# Designing a minibinder against an Smr domain protein

The target is an Smr domain-containing protein from Alphaproteobacteria. The site combines a stretch of strand near its N-terminus, a face of its β-sheet and the surrounding loops, which carry several arginines.

Target sequence: MVLHPQQIGLLPCSPPSLLEPDLSHGEAPGLDRRTQTKMRRGQVDIEARIDLHGMTQAQAHRELGGFLFDQQAMGRRSVLVITGKGAGGEGVLREAVPRWLNEGDNRRMVRAFSHAAPKDGGEGALYVLLKRLK

Starting binder, 92 residues: GTPTVEVFILDENGNVEETITYDIELPAPESEEEEEDLFDAFMFMFRTKLQIKLEEAGGPLSLEEMRRIIEEAYEEAMAFVEAAIAEDAANQ

Co-folded model of the target and the binder:
Amino acid sequence: MVLHPQQIGLLPCSPPSLLEPDLSHGEAPGLDRRTQTKMRRGQVDIEARIDLHGMTQAQAHRELGGFLFDQQAMGRRSVLVITGKGAGGEGVLREAVPRWLNEGDNRRMVRAFSHAAPKDGGEGALYVLLKRLK
Amino acid sequence: GTPTVEVFILDENGNVEETITYDIELPAPESEEEEEDLFDAFMFMFRTKLQIKLEEAGGPLSLEEMRRIIEEAYEEAMAFVEAAIAEDAANQ
């Protein structure tokens, strides 16, 4: 049996109100409908993706910047950037893209990034969280 | 108040097996907007680490193994947020 992230539910919460103690309610064996509606899965919600593999560094750099700008302007938060794994010397984008995300205009748009989970490309892809626009 | 996350470990029928609550103690945000932004970063990293660890485990996990993975993901996500805040402060 393979365990999947959907067996973990996450509910981000504010602190409880001081005016309404949350006491003495019975526990339900499953989650109620309001909680299920609010609950996030234990996996990243990908709202857009760009595939840079096979591009030159100059092309990938330009395409990445434009992509991040466009997605942030649309109000999107979490995106997938595919770099490819590259055999031998073909891992150039895999090495370069994290550097580019930390530099210049990209750094101003990016809150966080991490290598993707295996199903979304592993070390050949990055999850990227964009900063909110004010 | 301190933001929190409730983590529900579900059985195969969708019933709650266990609930774990973590306080997300963000270093002194200067505004409500900064607090939301840092909380989003924590949640992003926490979900990322959970997804990676669970997919790499691949097989059936005991409740104890699930707790361990969840705790590790929480600690790594908190460490990320704390490092990012320290880096931003150093660059100001």
């Amino acid at each position: 049996m393979v365990l999947h992230p959907q067996q973990i539910g996450l509910l981000p919460c504010s602190p409880p109100s001081l005016l309404e103690p949350d006491l003495s309610h019975g526990e339900a064996p499953g989650l109620d409908r309001r909680t299920q509606t609010k609950m996030r899965r234990g996996q990243v919600d990908i709202e857009a993706r760009i595939d840079l593999h096979g591009m030159t560094q100059a092309q990938a750099h330009r395409e990445l910047g434009g992509f991040l700008f466009d997605q942030q302007a649309m109000g999107r938060r979490s995106v997938l950037v595919i770099t490819g794994k590259g055999a031998g010397g073909e891992g150039v984008l895999r090495e370069a893209v994290p550097r580019w995300l930390n530099e210049g205009d990209n750094r101003r748009m990016v809150r966080a990034f991490s290598h993707a989970a295996p199903k979304d490309g592993g070390e050949g892809a990055l999850y990227v969280l964009l900063k909110r626009l004010k | 108040g301190t933001p929190t996350v409730e983590v529900f470990i579900l059985d195969e029928n969708g019933n709650v097996e266990e609930t774990i609550t973590y306080d997300i103690e963000l270093p002194a945000p200067e505004s409500e907007e900064e607090e939301e932004d840092l909380f989003d970063a924590f949640m992003f990293m926490f979900r990322t680490k959970l997804q990676i660890k669970l997919e790499e485990a691949g097989g059936p996990l005991s409740l104890e193994e699930m707790r361990r993975i969840i705790e590790e993901a929480y600690e790594e996500a908190m460490a990320f947020v704390e490092a990012a805040i320290a880096e931003d402060a150093a660059n100001q």

All structures and outcomes here are computed, and none has been confirmed by experiment. Each trial adds mutations to the baseline, the best design so far.

## The first strand and first helix

### What is the predicted impact of T4→G + L54→K on binding strength?

Prediction: Binding strength increases. Binder position 4 keeps its backbone hydrogen bond to target C13, which needs no side chain. On the first helix, L54 lies against target P5 and I8, whereas the lysine hydrogen-bonds to the backbone of target Q6. That bond may help secure the target's N-terminal stretch, but neither mutation is tested alone. Both enter the baseline.

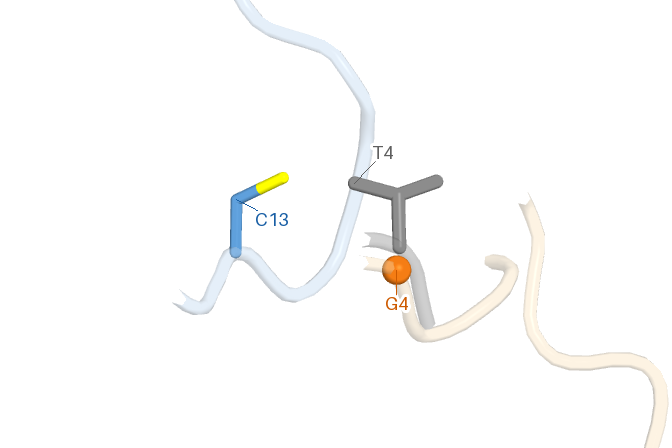
The binder's T4→G beside target C13, with the old side chain gray, the new one orange and target residues blue, as in all close-ups. These views use one predicted model apiece and draw its polar contacts as dashes; some don't hold up in repeat predictions, and the text doesn't count them.

### Is the target expected to be bound less tightly after I52→M?

Prediction: Yes, much less tightly. The binder's I52, on the first helix, rests against target A117. Methionine gives up that contact and only grazes target S114, which binder M45 no longer packs against. A compact, branched side chain seems to suit this spot better than a long, flexible one. The baseline keeps I52.

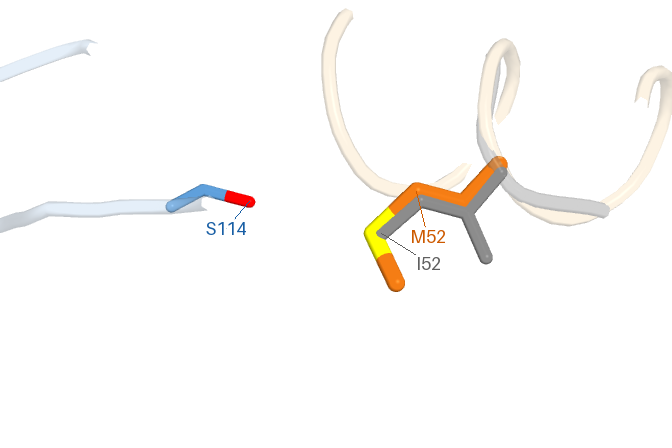
The binder's I52→M near target S114, with the old binder laid onto the new pose.

### Does R47→Q strengthen the modelled binding?

Prediction: Yes, it strengthens binding. The binder's R47 forms a salt bridge with target D45 but sits close to the equally positive target R40. Glutamine loses the bridge, keeps the hydrogen bonds to the backbone of target R41 and Q43, and adds packing against V44. Removing the repulsion while preserving those bonds probably outweighs the loss. Q47 joins the baseline.

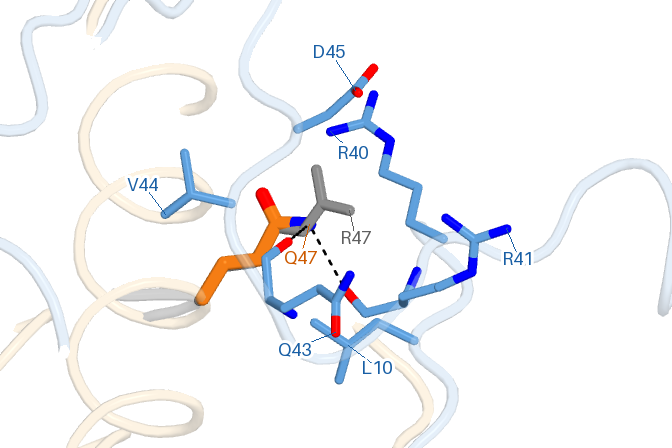
The binder's R47→Q among target L10, R40, R41, Q43, V44 and D45.

## The target's sheet and neighboring loop

### Does L10→F + F44→W make the binder less effective in the prediction?

Prediction: Yes, far less effective. On the binder's first strand, F10 keeps leucine's contacts with target Q7 and also reaches L31 and M39. On the helix, W44 retains phenylalanine's packing against target A112, F113, Y127, V128 and L129, adding V44 and a hydrogen bond to S78. These gains do not explain the drop, though the larger rings may crowd the interface. Neither is kept.

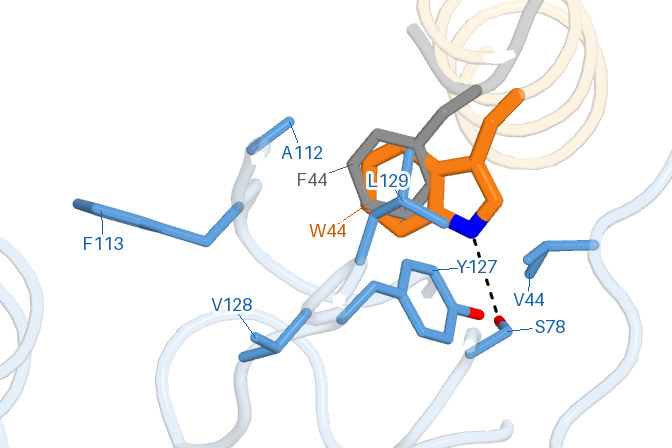
The binder's F44→W with target V44, S78, A112, F113, Y127, V128 and L129.

### How would E17→V + Q47→M change the predicted interaction?

Prediction: They would weaken it. E17, on the binder's second strand, only brushes target Q6, and valine makes no lasting contact. Methionine at 47 packs against target L10 and R40 but cannot reproduce glutamine's hydrogen bonds to the R41 and Q43 backbone. That is the likelier cause, although the pair is not separated. The baseline stands.

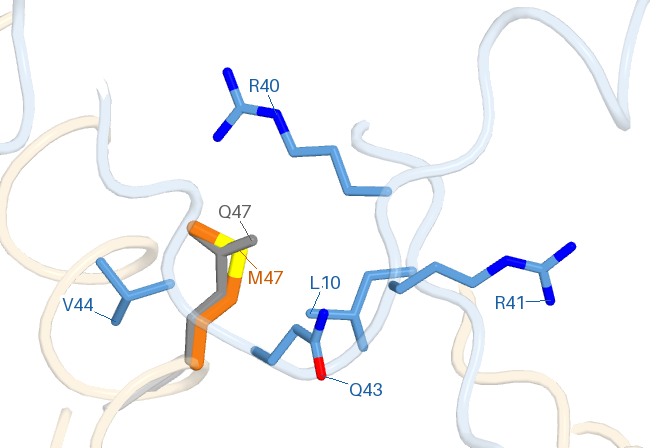
The binder's Q47→M with target L10, R40, R41, Q43 and V44.

### Is L50→I expected to weaken or strengthen the association?

Prediction: It weakens it greatly. From the first helix, binder L50 touches target I8, L10 and G42. Isoleucine no longer reaches I8, and binder Q47 loses its packing against target Q43. The two side chains are isomers, so shape probably matters: leucine branches farther from the backbone and also suits helices better. L50 stays.

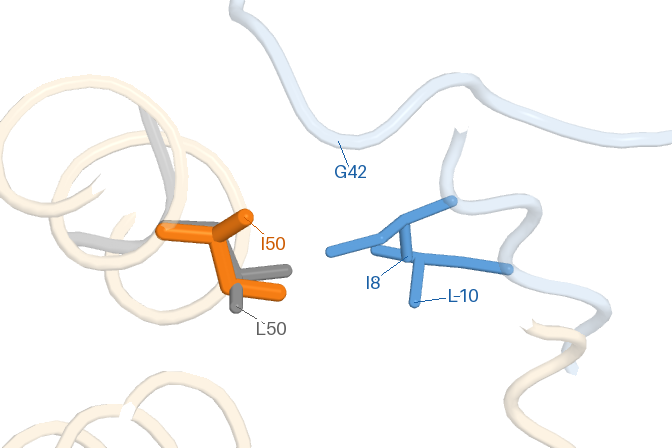
The binder's L50→I with target I8, L10 and G42.

### What effect is F44→N + L50→N predicted to have on binding strength?

Prediction: Binding strength falls sharply, and the variant cannot be placed on the target with confidence. In the baseline, binder F44 covers the target's sheet around F113 and Y127, while L50 meets target I8 and L10. Small, polar asparagines are presumably poor partners for these nonpolar surfaces, though each one's share is unknown. Both are discarded.

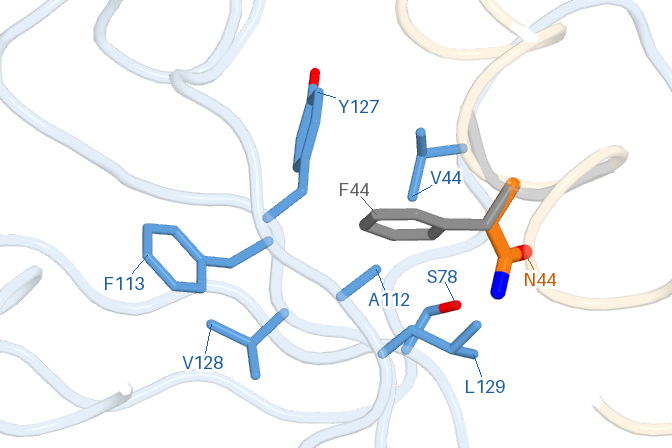
The binder's F44→N laid onto the earlier design's pose, with target V44, S78, A112, F113, Y127, V128 and L129.

## Charged and polar contacts along the helix and strands

### Will the target be held less tightly in the model after E36→R + A41→I?

Prediction: No, more tightly. On the first helix, binder E36 hardly reaches target R132, while arginine packs against it despite their like charges. I41 lies against target R111, as alanine does, and binder D88 gains a salt bridge to R111. The larger nonpolar side chain may cover that arginine's aliphatic stem better, but neither mutation can be credited alone. Both are carried forward.

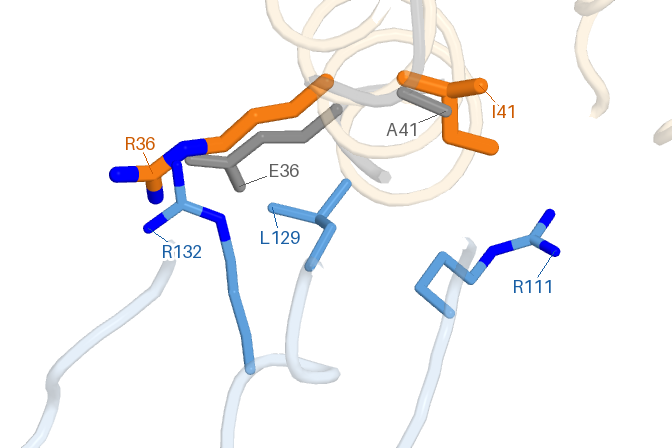
The binder's E36→R + A41→I with target R111, L129 and R132.

### Is L10→R + E17→D predicted to strengthen binding?

Prediction: No, binding gets much weaker. Binder L10 pairs with target Q7 through the backbone and packs against it. Arginine loses both contacts and merely skims target E20, while D17 drops glutamate's faint contact with target Q6. The binder shifts, and its F8 leaves target G9 and L31. Disturbed strand pairing is a plausible cause. The baseline is unchanged.

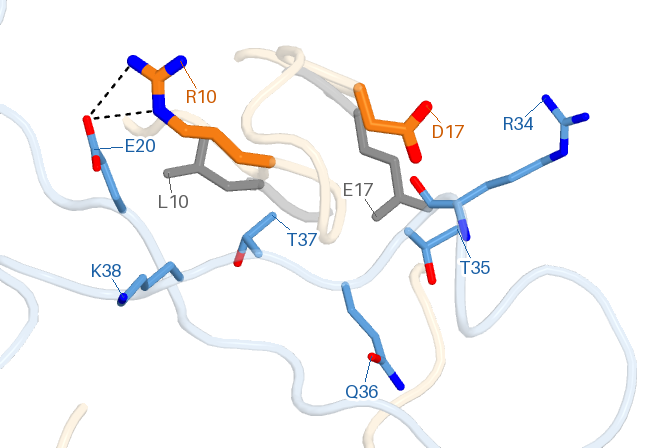
The binder's L10→R + E17→D, with the old binder laid onto the new pose and target E20 and R34 through K38 drawn.

### Does M43→Y render the binder less effective at its modelled binding?

Prediction: Yes, much less effective. Binder M43, on the first helix, packs against target L10. Tyrosine keeps that contact, adds target P12 and hydrogen-bonds to the R41 backbone. Meanwhile binder L50 loses target G42, and binder E12 stops packing against target H4. The rigid ring may unsettle the wider fit, but the contacts give no clear explanation. M43 stays.

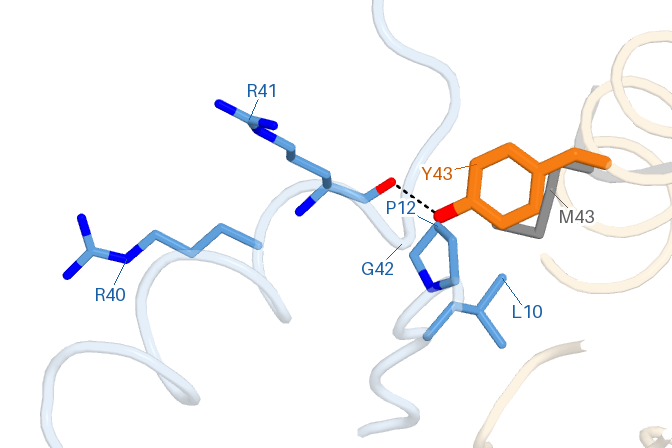
The binder's M43→Y with target L10, P12, R40, R41 and G42.

### How would Q47→S + E55→R alter the computed interaction?

Prediction: They would weaken it greatly. Serine at binder position 47 loses all of glutamine's contacts, probably because it is too short. Farther along the helix, E55 packs against target P118 and K119 and hydrogen-bonds to the K119 backbone, whereas arginine only grazes target A116 and P118. The binder shifts, and either loss could be responsible. Neither mutation is kept.

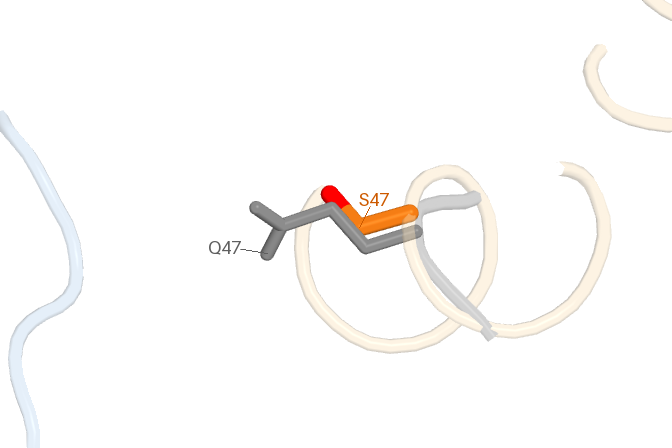
The binder's Q47→S, with the old binder laid onto the new pose.

### Is L38→K + E55→F predicted to weaken or strengthen the association?

Prediction: The pair weakens it greatly. Binder L38 scarcely meets target R111, and lysine puts a positive charge beside it. Binder D37 trades its salt bridge with R111 for one with target R77. Phenylalanine at 55 loses glutamate's hold on target P118 and K119. Repulsion at one end of the helix and a lost hydrogen bond at the other may both contribute. The baseline stands.

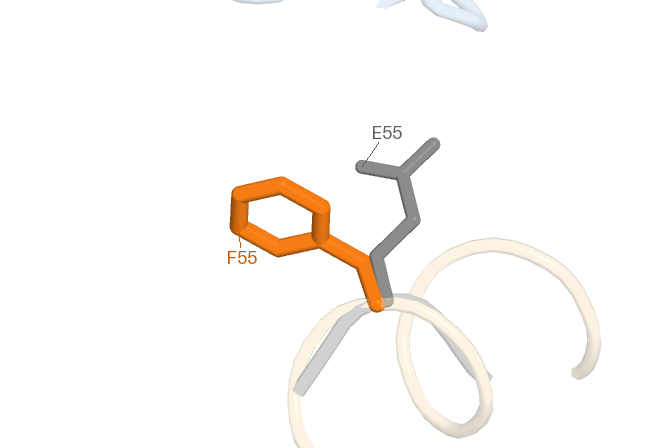
The binder's E55→F, with the old binder laid onto the new pose.

## The target's N-terminal stretch and the patch around A117

### What is the expected impact of V5→F + P60→T on binding strength?

Prediction: Binding strength decreases. On the binder's first strand, phenylalanine packs against target L10 as valine does. In a binder loop, P60 has no stable contact and threonine just brushes target P5. Binder L50 loses target L10, and K54 loses its bond to target Q6. Extra bulk or a looser loop could be the cause. Neither mutation is adopted.

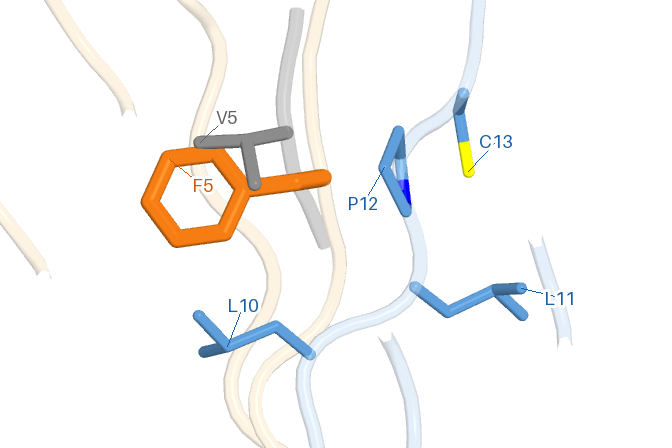
The binder's V5→F with target L10, L11, P12 and C13.

### Is a looser hold on the target predicted after I52→L?

Prediction: Yes, the target is bound less tightly. Like methionine, leucine at binder position 52 loses target A117 and makes only glancing contact with S114. Binder D37 also switches its salt bridge from target R111 to R77. Both replacements are hydrophobic, which suggests that isoleucine's branch near the backbone is what fits here. I52 stays.

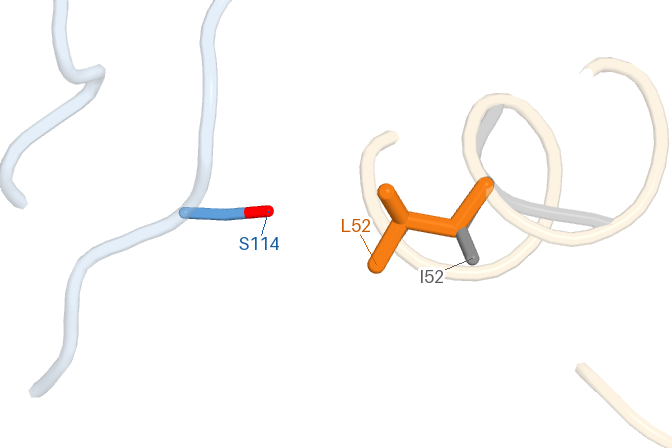
The binder's I52→L near target S114, with the old binder laid onto the new pose.

### Does E12→A strengthen the predicted binding?

Prediction: No, binding stays about the same. E12, in the loop after the binder's first strand, hydrogen-bonds to target H4 and packs against it. Alanine gives up both contacts and lightly touches target P5. This peripheral interaction apparently contributes little, perhaps because water can replace it. The baseline retains E12.

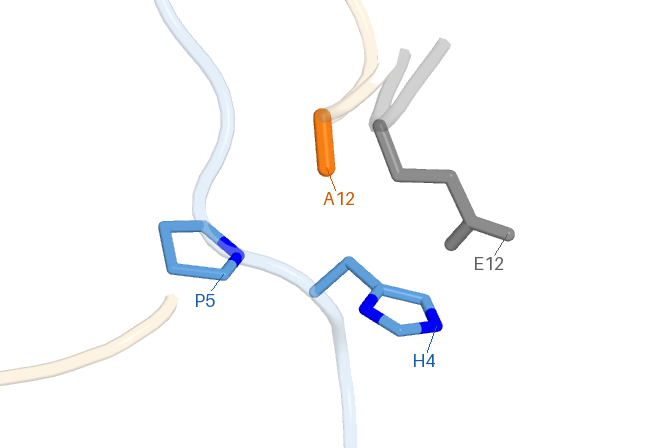
The binder's E12→A with target H4 and P5.

### Is V5→A expected to make the binder less effective?

Prediction: Yes, far less effective. Binder V5 packs against target L10, while alanine only skims target L10 through C13. The pose shifts, with binder V7 losing target L10 and binder F8 losing target L31. Valine favors strands and offers more nonpolar surface, so it probably steadies this pairing. V5 stays.

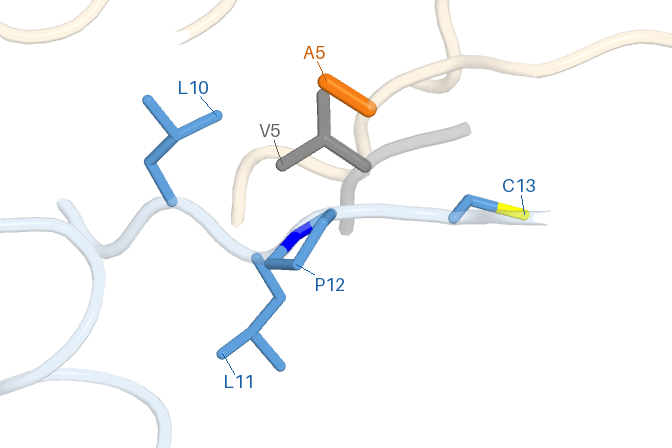
The binder's V5→A with target L10, L11, P12 and C13.

## The complete interface

The best design carries T4→G + E36→R + A41→I + R47→Q + L54→K. It is predicted to bind far better than the starting binder, and its interface is modelled with confidence.

Final sequence: GTPGVEVFILDENGNVEETITYDIELPAPESEEEERDLFDIFMFMFQTKLQIKKEEAGGPLSLEEMRRIIEEAYEEAMAFVEAAIAEDAANQ

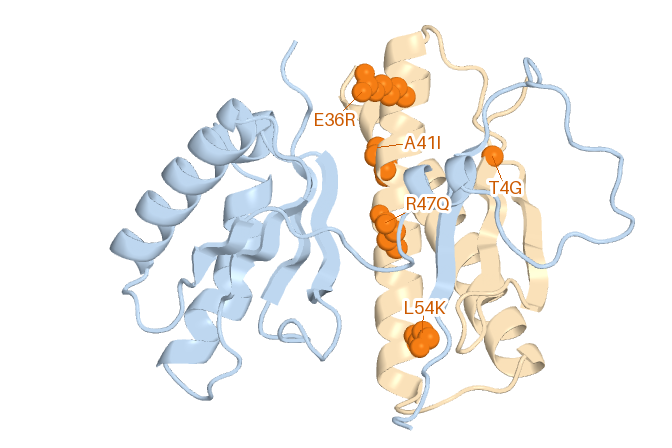
The final complex, with the target pale blue, the binder pale orange and the side chains that differ from the start as orange spheres.

### What do the predictions favor against this target?

They favor a binder strand that pairs through positions 4, 6, 8 and 10 with target C13, L11, G9 and Q7. Target L10 is surrounded by nonpolar binder side chains: V5, V7, M43, F46 and L50. On the helix, F44 covers the target's sheet and I52 meets target A117. Shape counts, with leucine preferred at 50 and isoleucine at 52.

Among the binder's polar residues, neutral Q47 reaches the backbone of the target's R41–Q43 loop, and E55 and K54 bond to the backbone of target K119 and Q6. Binder D37, D40, E87 and D88 pair with the target's arginines, whereas E12 appears dispensable.

The predictions argue against alanine at binder position 5, tyrosine at 43 and even conservative swaps at 50 and 52. On the evidence of paired mutations only, they also disfavor bulkier or polar residues at 10 and 44, lysine at 38, and loss of the hydrogen bonds at 47 and 55.